Our starting design is a 64-residue minibinder whose two helices, joined by a loop, lie against a sheet and a neighboring helix of the target, a DUF7718 domain-containing protein from Bacteroidota.

The target, possibly one domain of that protein: MNEKEFFIYLGNRYSDKIRFHFKKEKGKILDLLVQYESIINEKWVAIVRYDCAHGFFHRDILHPKGDKEKKVIDVPDLKYGFKFAKQDMEDRWEWYKEQYLIKMTNDK

The starting binder: EDFDAINAEIQALQAKLMALLDKMIDSDDSSEGSGSSDSDEDAAFDRLREQLERQAAIELSMLD

Predicted structure:
């Protein structure tokens, strides 16, 4: 059984990162998490999360108030889900962060 | 420039870590080979992760 958790930084300010967690057993991915996190108000907060909870692969966009937007992501398997989530975050993390910050100011 | 060198090293470590991760995720059809290579991949992954964490900590301390 192989279970790993780690992160990589986005950009060059070390204030944004992707957290990866996967659990693999006998050649099968049992659990997968790919999560974009950013420092906001001196704390790491989760902004986007891809995981396979509840038996399907989905993306959660997390809002400052604690609610979320869930979207099912149709992938042939979790290997493709991993690559899809990684690419999405590498491409769009700045947009995701901007939307989060906009919602913070609107909630005041 | 110290920041440029540290950034380049961190990016290189991250690239190696991600390449090894891709290999580990894609190796489900090689798991039957159950040999010493599995423990070697775990050790290499952990070493790269630790190196990345150390370099990132250096960079963060320099921003203070």
């Amino acid at each position: 059984m192989n279970e790993k958790e780690f992160f990589i930084y986005l950009g060059n300010r070390y204030s944004d990162k992707i957290r990866f967690h996967f659990k693999k057993e006998k050649g099968k991915i049992l659990d997968l998490l790919v999560q974009y996190e950013s420092i906001i108000n001196e704390k790491w907060v989760a902004i986007v999360r891809y995981d396979c909870a509840h038996g399907f692969f989905h993306r959660d966009i997390l809002h400052p108030k604690g609610d979320k937007e869930k979207k099912v992501i149709d992938v042939p398997d979790l290997k493709y889900g991993f690559k899809f989530a990684k690419q999405d975050m590498e491409d769009r993390w700045e947009w995701y962060k901007e939307q989060y910050l906009i919602k913070m100011t609107n909630d005041k | 420039e110290d920041f440029d060198a540290i950034n380049a090293e961190i990016q290189a470590l991250q690239a190696k870590l991600m390449a090894l991760l891709d290999k580990m995720i894609d190796s489900d059809d090689s798991s039957e080979g159950s040999g010493s290579s599995d423990s070697d991949e775990d050790a290499a992954f952990d070493r790269l992760r630790e190196q990345l964490e150390r370099q990132a900590a250096i960079e963060l301390s320099m921003l203070d």

Every structure and binding change here is a computational prediction, not an observation.

The binder's first helix rests L17, M18, L21 and I25 on a patch formed by the target's F6, I8, F20, F22 and F82. Its second helix runs past the target's K4, F6, Y9 and Y14, and binder aspartates pair with target lysines around the edge. We mutate the best design so far, the reference, and compare each variant with it.

## Step 1: Position 38

In the model, D38→E renders the binder no more or less sticky toward the target. Neither acid holds a steady contact from this loop position, so the extra length presumably has nothing to reach. The starting design remains the reference.

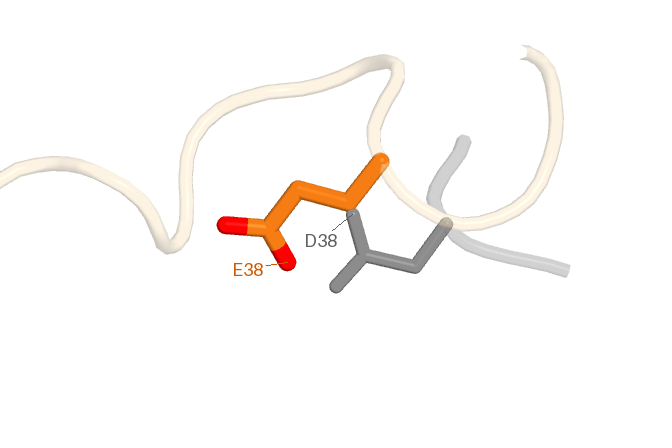
D38→E has no target residue near enough to draw; close-ups show the old side chain in gray, the new in orange and target residues in blue. Dashes in these pictures mark polar contacts in a single prediction; the text follows the consensus of the predictions, so the two can differ.

## Step 2: Position 25

The I25→L variant is predicted to bind about equally well. Isoleucine lies against the target's F22, K79 and F82, with a backbone hydrogen bond to target K24. Leucine trades these for target I29, apparently a fair exchange. We keep isoleucine.

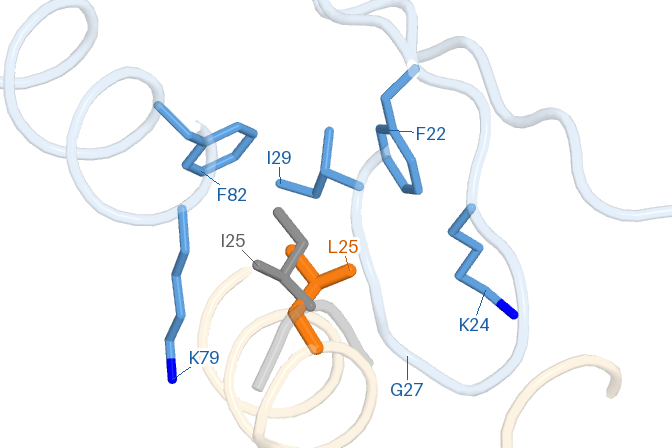
I25→L with target F22, I29, K79 and F82.

## Step 3: Position 56

For A56→V, the computed effect is favorable. Both side chains sit against the target's Y9 from the second helix, but valine brings more nonpolar surface and plausibly covers the ring better. This variant becomes the reference.

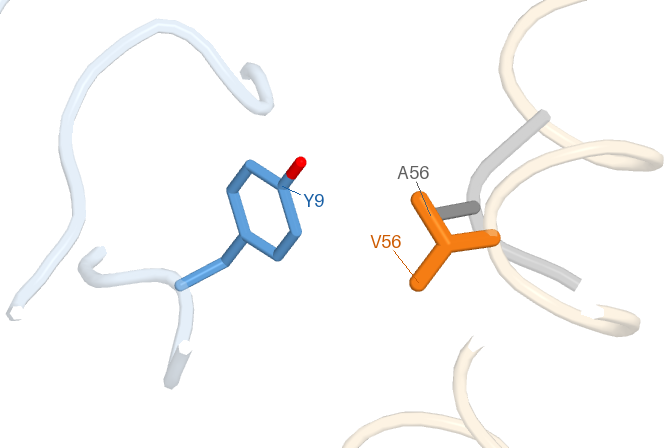
A56→V beside target Y9.

## Step 4: Position 59

In the E59→M variant, modelled recognition of the target is better. Glutamate and methionine both lean on the target's Y14, but methionine does so without a charge that needs water, which may explain the gain. Binder L63 also replaces L60 against that ring. We carry M59 forward.

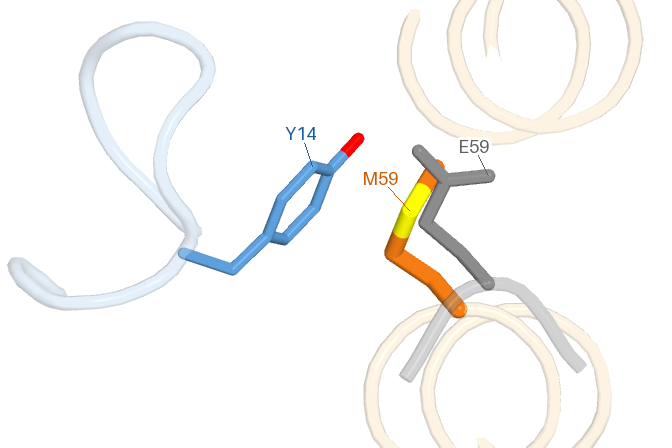
E59→M beside target Y14.

## Step 5: Positions 14, 21 and 25

The short version for Q14→F/L21→D/I25→E: far worse predicted binding. The model cannot place this binder reliably. The mutations remove Q14's hydrogen bond to the backbone of target Y9 and put acids where L21 and I25 meet the target's phenylalanines. Any of these could be costly, and we discard the set.

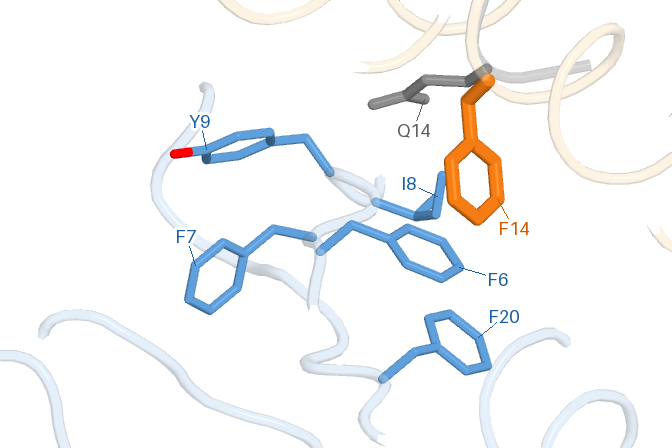
Q14→F, with the variant laid onto the earlier pose, near target F7, I8 and Y9.

## Step 6: Positions 25, 28 and 45

By prediction, I25→L/D28→E/F45→L leaves the binder about as sticky as before. The pose shifts, L25 adds the target's L78 to its neighbors, and L45 keeps target K4 and F6 while reaching F22. Binder position 28 gives up its salt bridge to target K79, which binder D26 takes over. Gains and losses seem to cancel, and the reference stands.

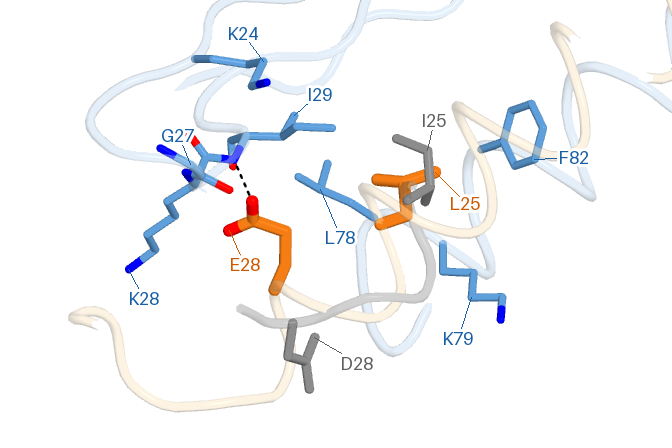
I25→L and D28→E with target K28, I29, L78, K79 and F82.

## Step 7: Position 28

The D28→P variant should bind about equally, the model says. Proline abandons the salt bridge to the target's K79 and only grazes target G27. That suggests this loop salt bridge contributes little. The reference is unchanged.

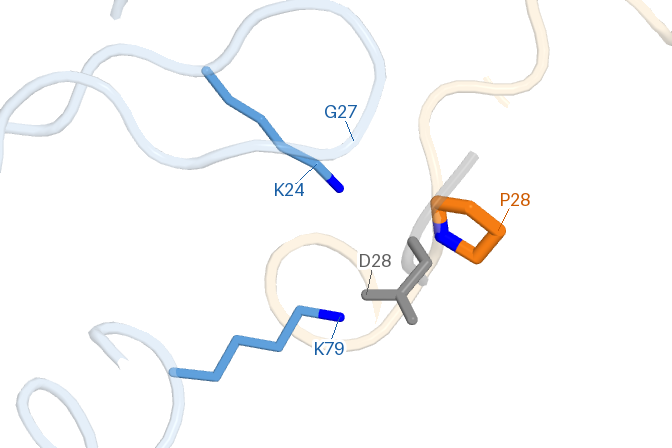
D28→P near target G27 and K79.

## Step 8: Position 12

For A12→R, we compute essentially no effect. This spot on the first helix makes no lasting target contact with either side chain, so the new charge probably stays in water. Alanine stays.

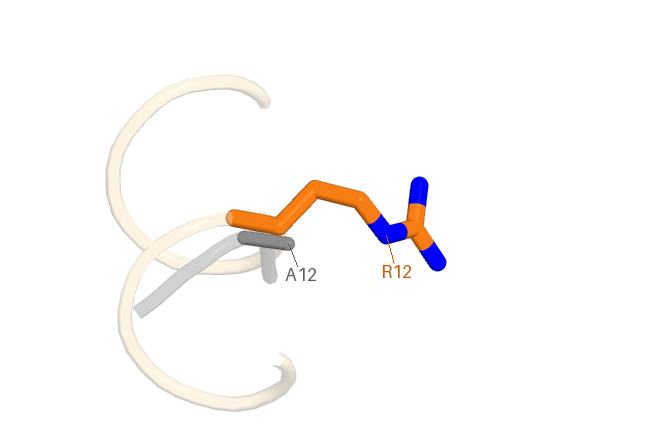
A12→R, with no target residue close enough to draw.

## Step 9: Position 14

In the Q14→L variant, predicted recognition is far poorer, and no dependable pose emerges. Glutamine rests on the target's I8 and hydrogen-bonds to the backbone of target Y9. Leucine is similar in size but cannot make that bond, and neither could the earlier phenylalanine. I infer that this bond helps anchor the helix. We keep Q14.

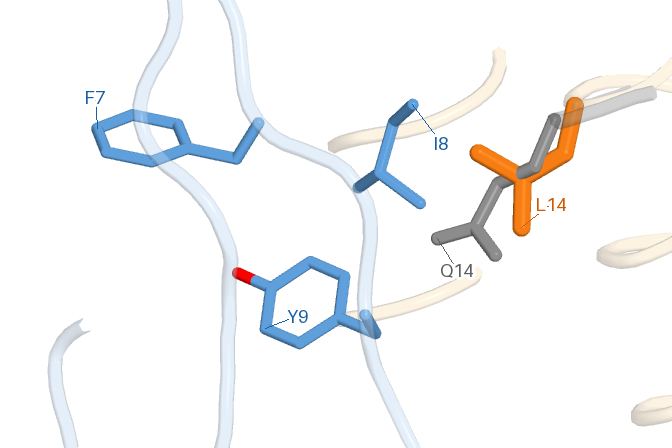
Q14→L beside target F7, I8 and Y9.

## Step 10: Positions 22, 52 and 56

The short version for D22→K/L52→Y/V56→M: much weaker predicted binding. Binder Y52 gains a hydrogen bond to the backbone of target F7, and M56 spans target Y9 and Y14. But binder K22, replacing an aspartate that hardly met the target, puts positive charge near target K83. Repulsion could outweigh the new contacts, though we cannot separate the mutations. None is kept.

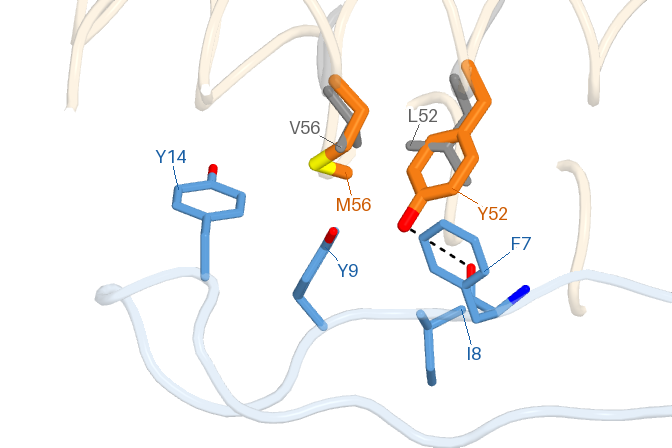
L52→Y and V56→M with target F7, I8, Y9 and Y14.

## Step 11: Position 24

In the model, M24→I makes the binder neither more nor less sticky. Isoleucine retains the backbone hydrogen bond to the target's K24 and adds packing against target F22, while binder D42 loses its salt bridge to target K4. With no net gain, the reference holds.

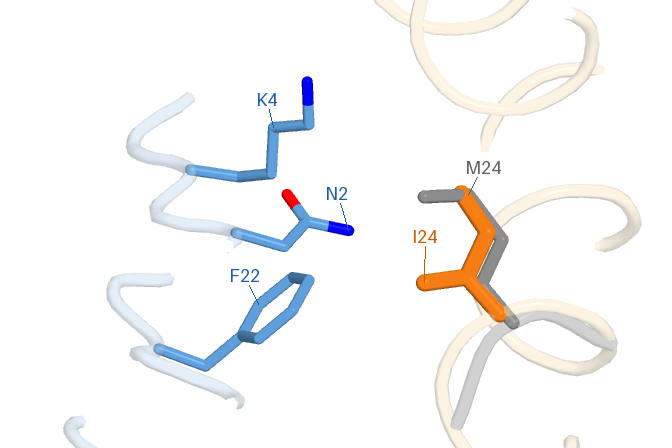
M24→I near target K4 and F22.

## Step 12: Position 17

The L17→R variant is expected to bind far worse, and its placement becomes uncertain. Leucine sits on the target's F6, in the middle of the hydrophobic patch. A long, charged side chain is probably hard to accommodate there. Leucine stays.

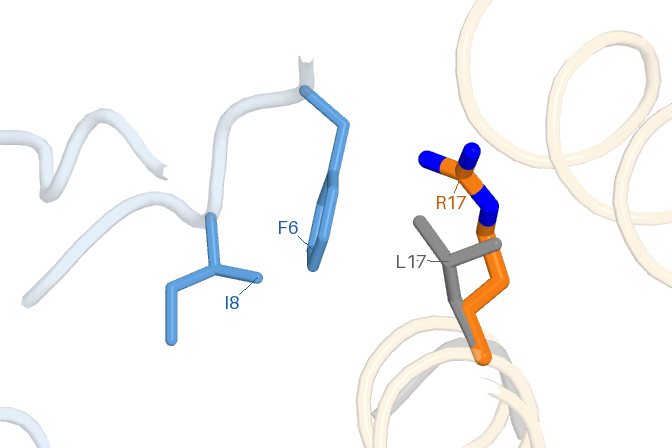
L17→R beside target F6 and I8.

## Step 13: Position 25

For I25→L, now on the current reference, the computed effect is again neutral. Leucine keeps the target's I29, K79 and F82 and adds L78. The pose shifts: binder D22 gains salt bridges to target K79 and K83, while binder D26 and D42 lose theirs. Either branched side chain seems to serve, and we keep isoleucine.

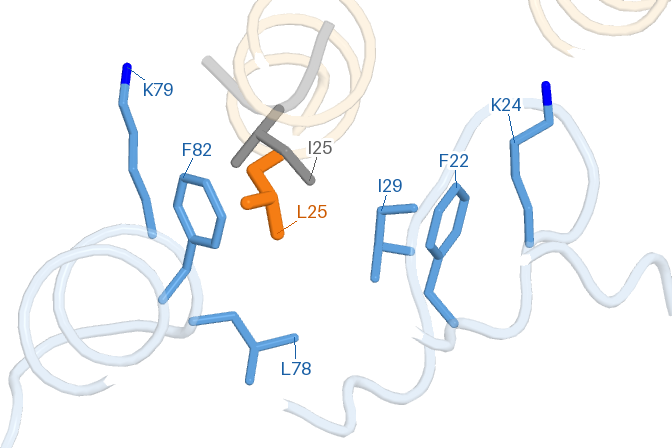
I25→L with target I29, L78, K79 and F82.

## Step 14: Positions 3, 11 and 17

In the F3→W/Q11→R/L17→Y variant, modelled recognition is much poorer. Binder positions 3 and 11 only brush the target, before and after. Y17 still meets the target's F6, but binder M18 and R49 lose that ring. Crowding at 17 would fit the arginine result, although this step does not isolate it. We drop the set.

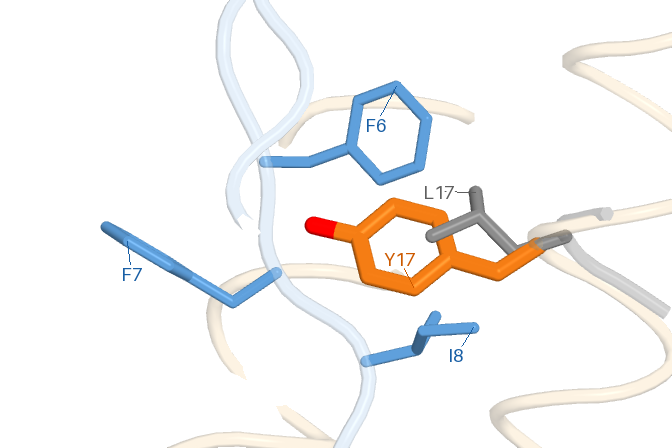
L17→Y beside target F6, F7 and I8.

## Step 15: Positions 18, 28 and 63

The short version for M18→L/D28→E/L63→V: worse predicted binding. L18 keeps methionine's partners, the target's F6, I8, F20 and K86. Binder E28 loses the salt bridge to target K79, and the shorter V63 no longer holds target Y14. Uncovering that ring is one possible cause. The reference stands.

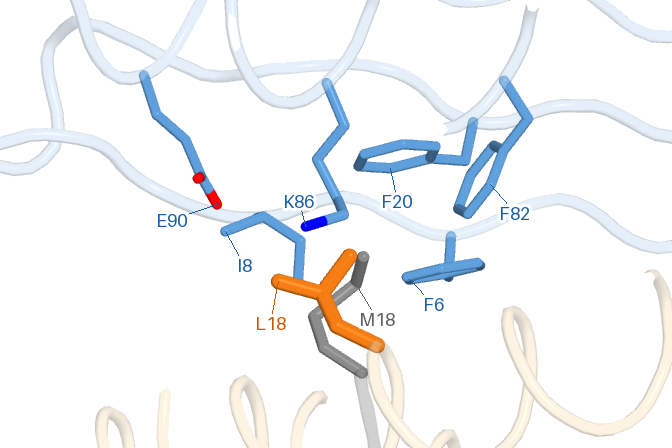
M18→L among target F6, I8, F20, F82 and K86.

## Step 16: Position 60

By prediction, L60→K renders the binder less sticky. Leucine only skims the target's Y9 and Y14, whereas lysine lies against Y9 and hydrogen-bonds to it. The contacts alone do not explain the loss, though a charge beside these rings may be costly. We keep leucine.

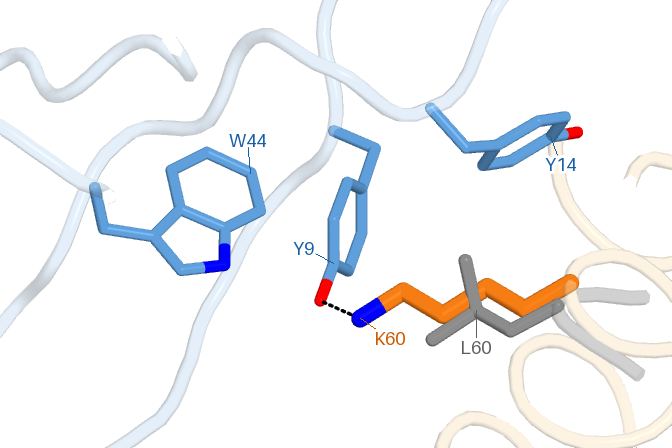
L60→K near target Y9, Y14 and W44.

## Step 17: Position 28

The D28→E variant is predicted to bind about equally. Glutamate settles against the target's G27 and gives up the salt bridge to target K79, which again looks dispensable. That points toward the other mutations for the loss in step 15. The reference is unchanged.

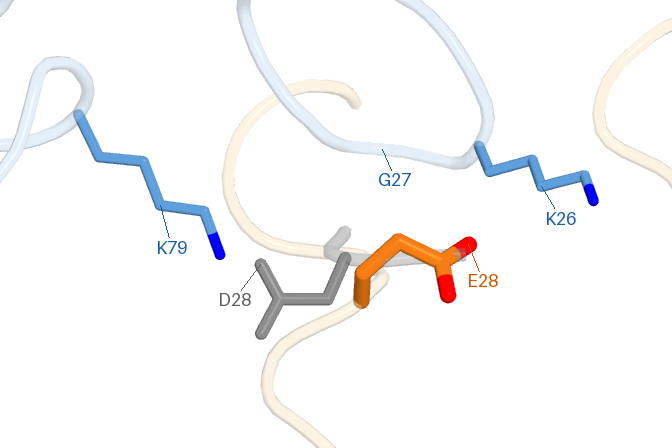
D28→E near target K26, G27 and K79.

## Step 18: Position 46

For D46→K, the computed effect is unfavorable. Aspartate on the second helix forms a salt bridge with the target's K4, while lysine finds no steady partner. Reversing the charge probably turns attraction into repulsion, so we keep D46.

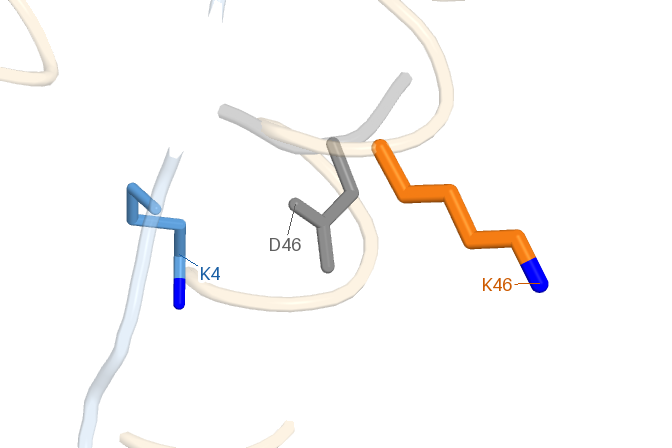
D46→K near target K4.

## Step 19: Positions 21, 24 and 42

In the L21→A/M24→I/D42→S variant, predicted recognition is better. A21 keeps the target's F6 but lets go of F22 and F82, while binder I24 packs against target F22. S42 replaces a salt bridge to target K4 and a hydrogen bond to N2 with hydrogen bonds to K4, including a backbone one. M24→I alone was neutral, so the gain presumably needs another of these mutations or their combination. This becomes the reference.

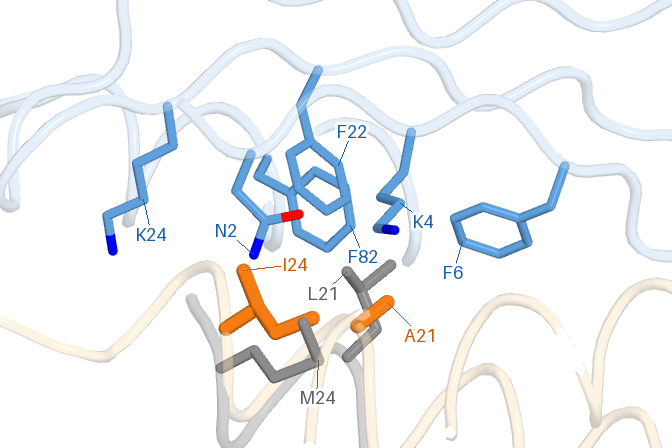
L21→A and M24→I with target K4, F6, F22, K24 and F82.

## What the target asks of a binder

The best design carries L21→A/M24→I/D42→S/A56→V/E59→M. It is predicted to bind far better than the start, with a confidently modelled interface.

Its sequence: EDFDAINAEIQALQAKLMALADKIIDSDDSSEGSGSSDSDESAAFDRLREQLERQVAIMLSMLD

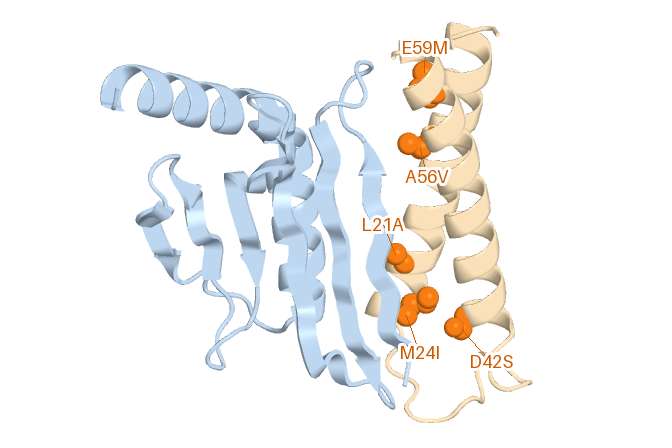
The whole final complex, with the target in pale blue, the binder in pale orange and side chains that differ from the start as orange spheres.

The predictions favor glutamine at binder position 14, hydrogen-bonded to the backbone of target Y9, and leucine at 17 against target F6. Nonpolar residues at binder 18, 24 and 25 cover the target's phenylalanine patch, with isoleucine or leucine acceptable at 25. Alanine at 21 works alongside I24 and S42.

On the second helix, they favor valine at 56 against target Y9 and methionine at 59 against target Y14, with L63 possibly helping. Target K4 suits aspartate at binder 46, with serine nearby at 42. Binder positions 12, 28 and 38 tolerate the changes tried.

The predictions argue against a hydrophobic replacement for Q14, arginine at 17, and lysine at 46 or 60. Less certainly, because these came in groups, they also disfavor tyrosine at 17, acids at 21 and 25, and lysine at 22 facing the target's own lysines.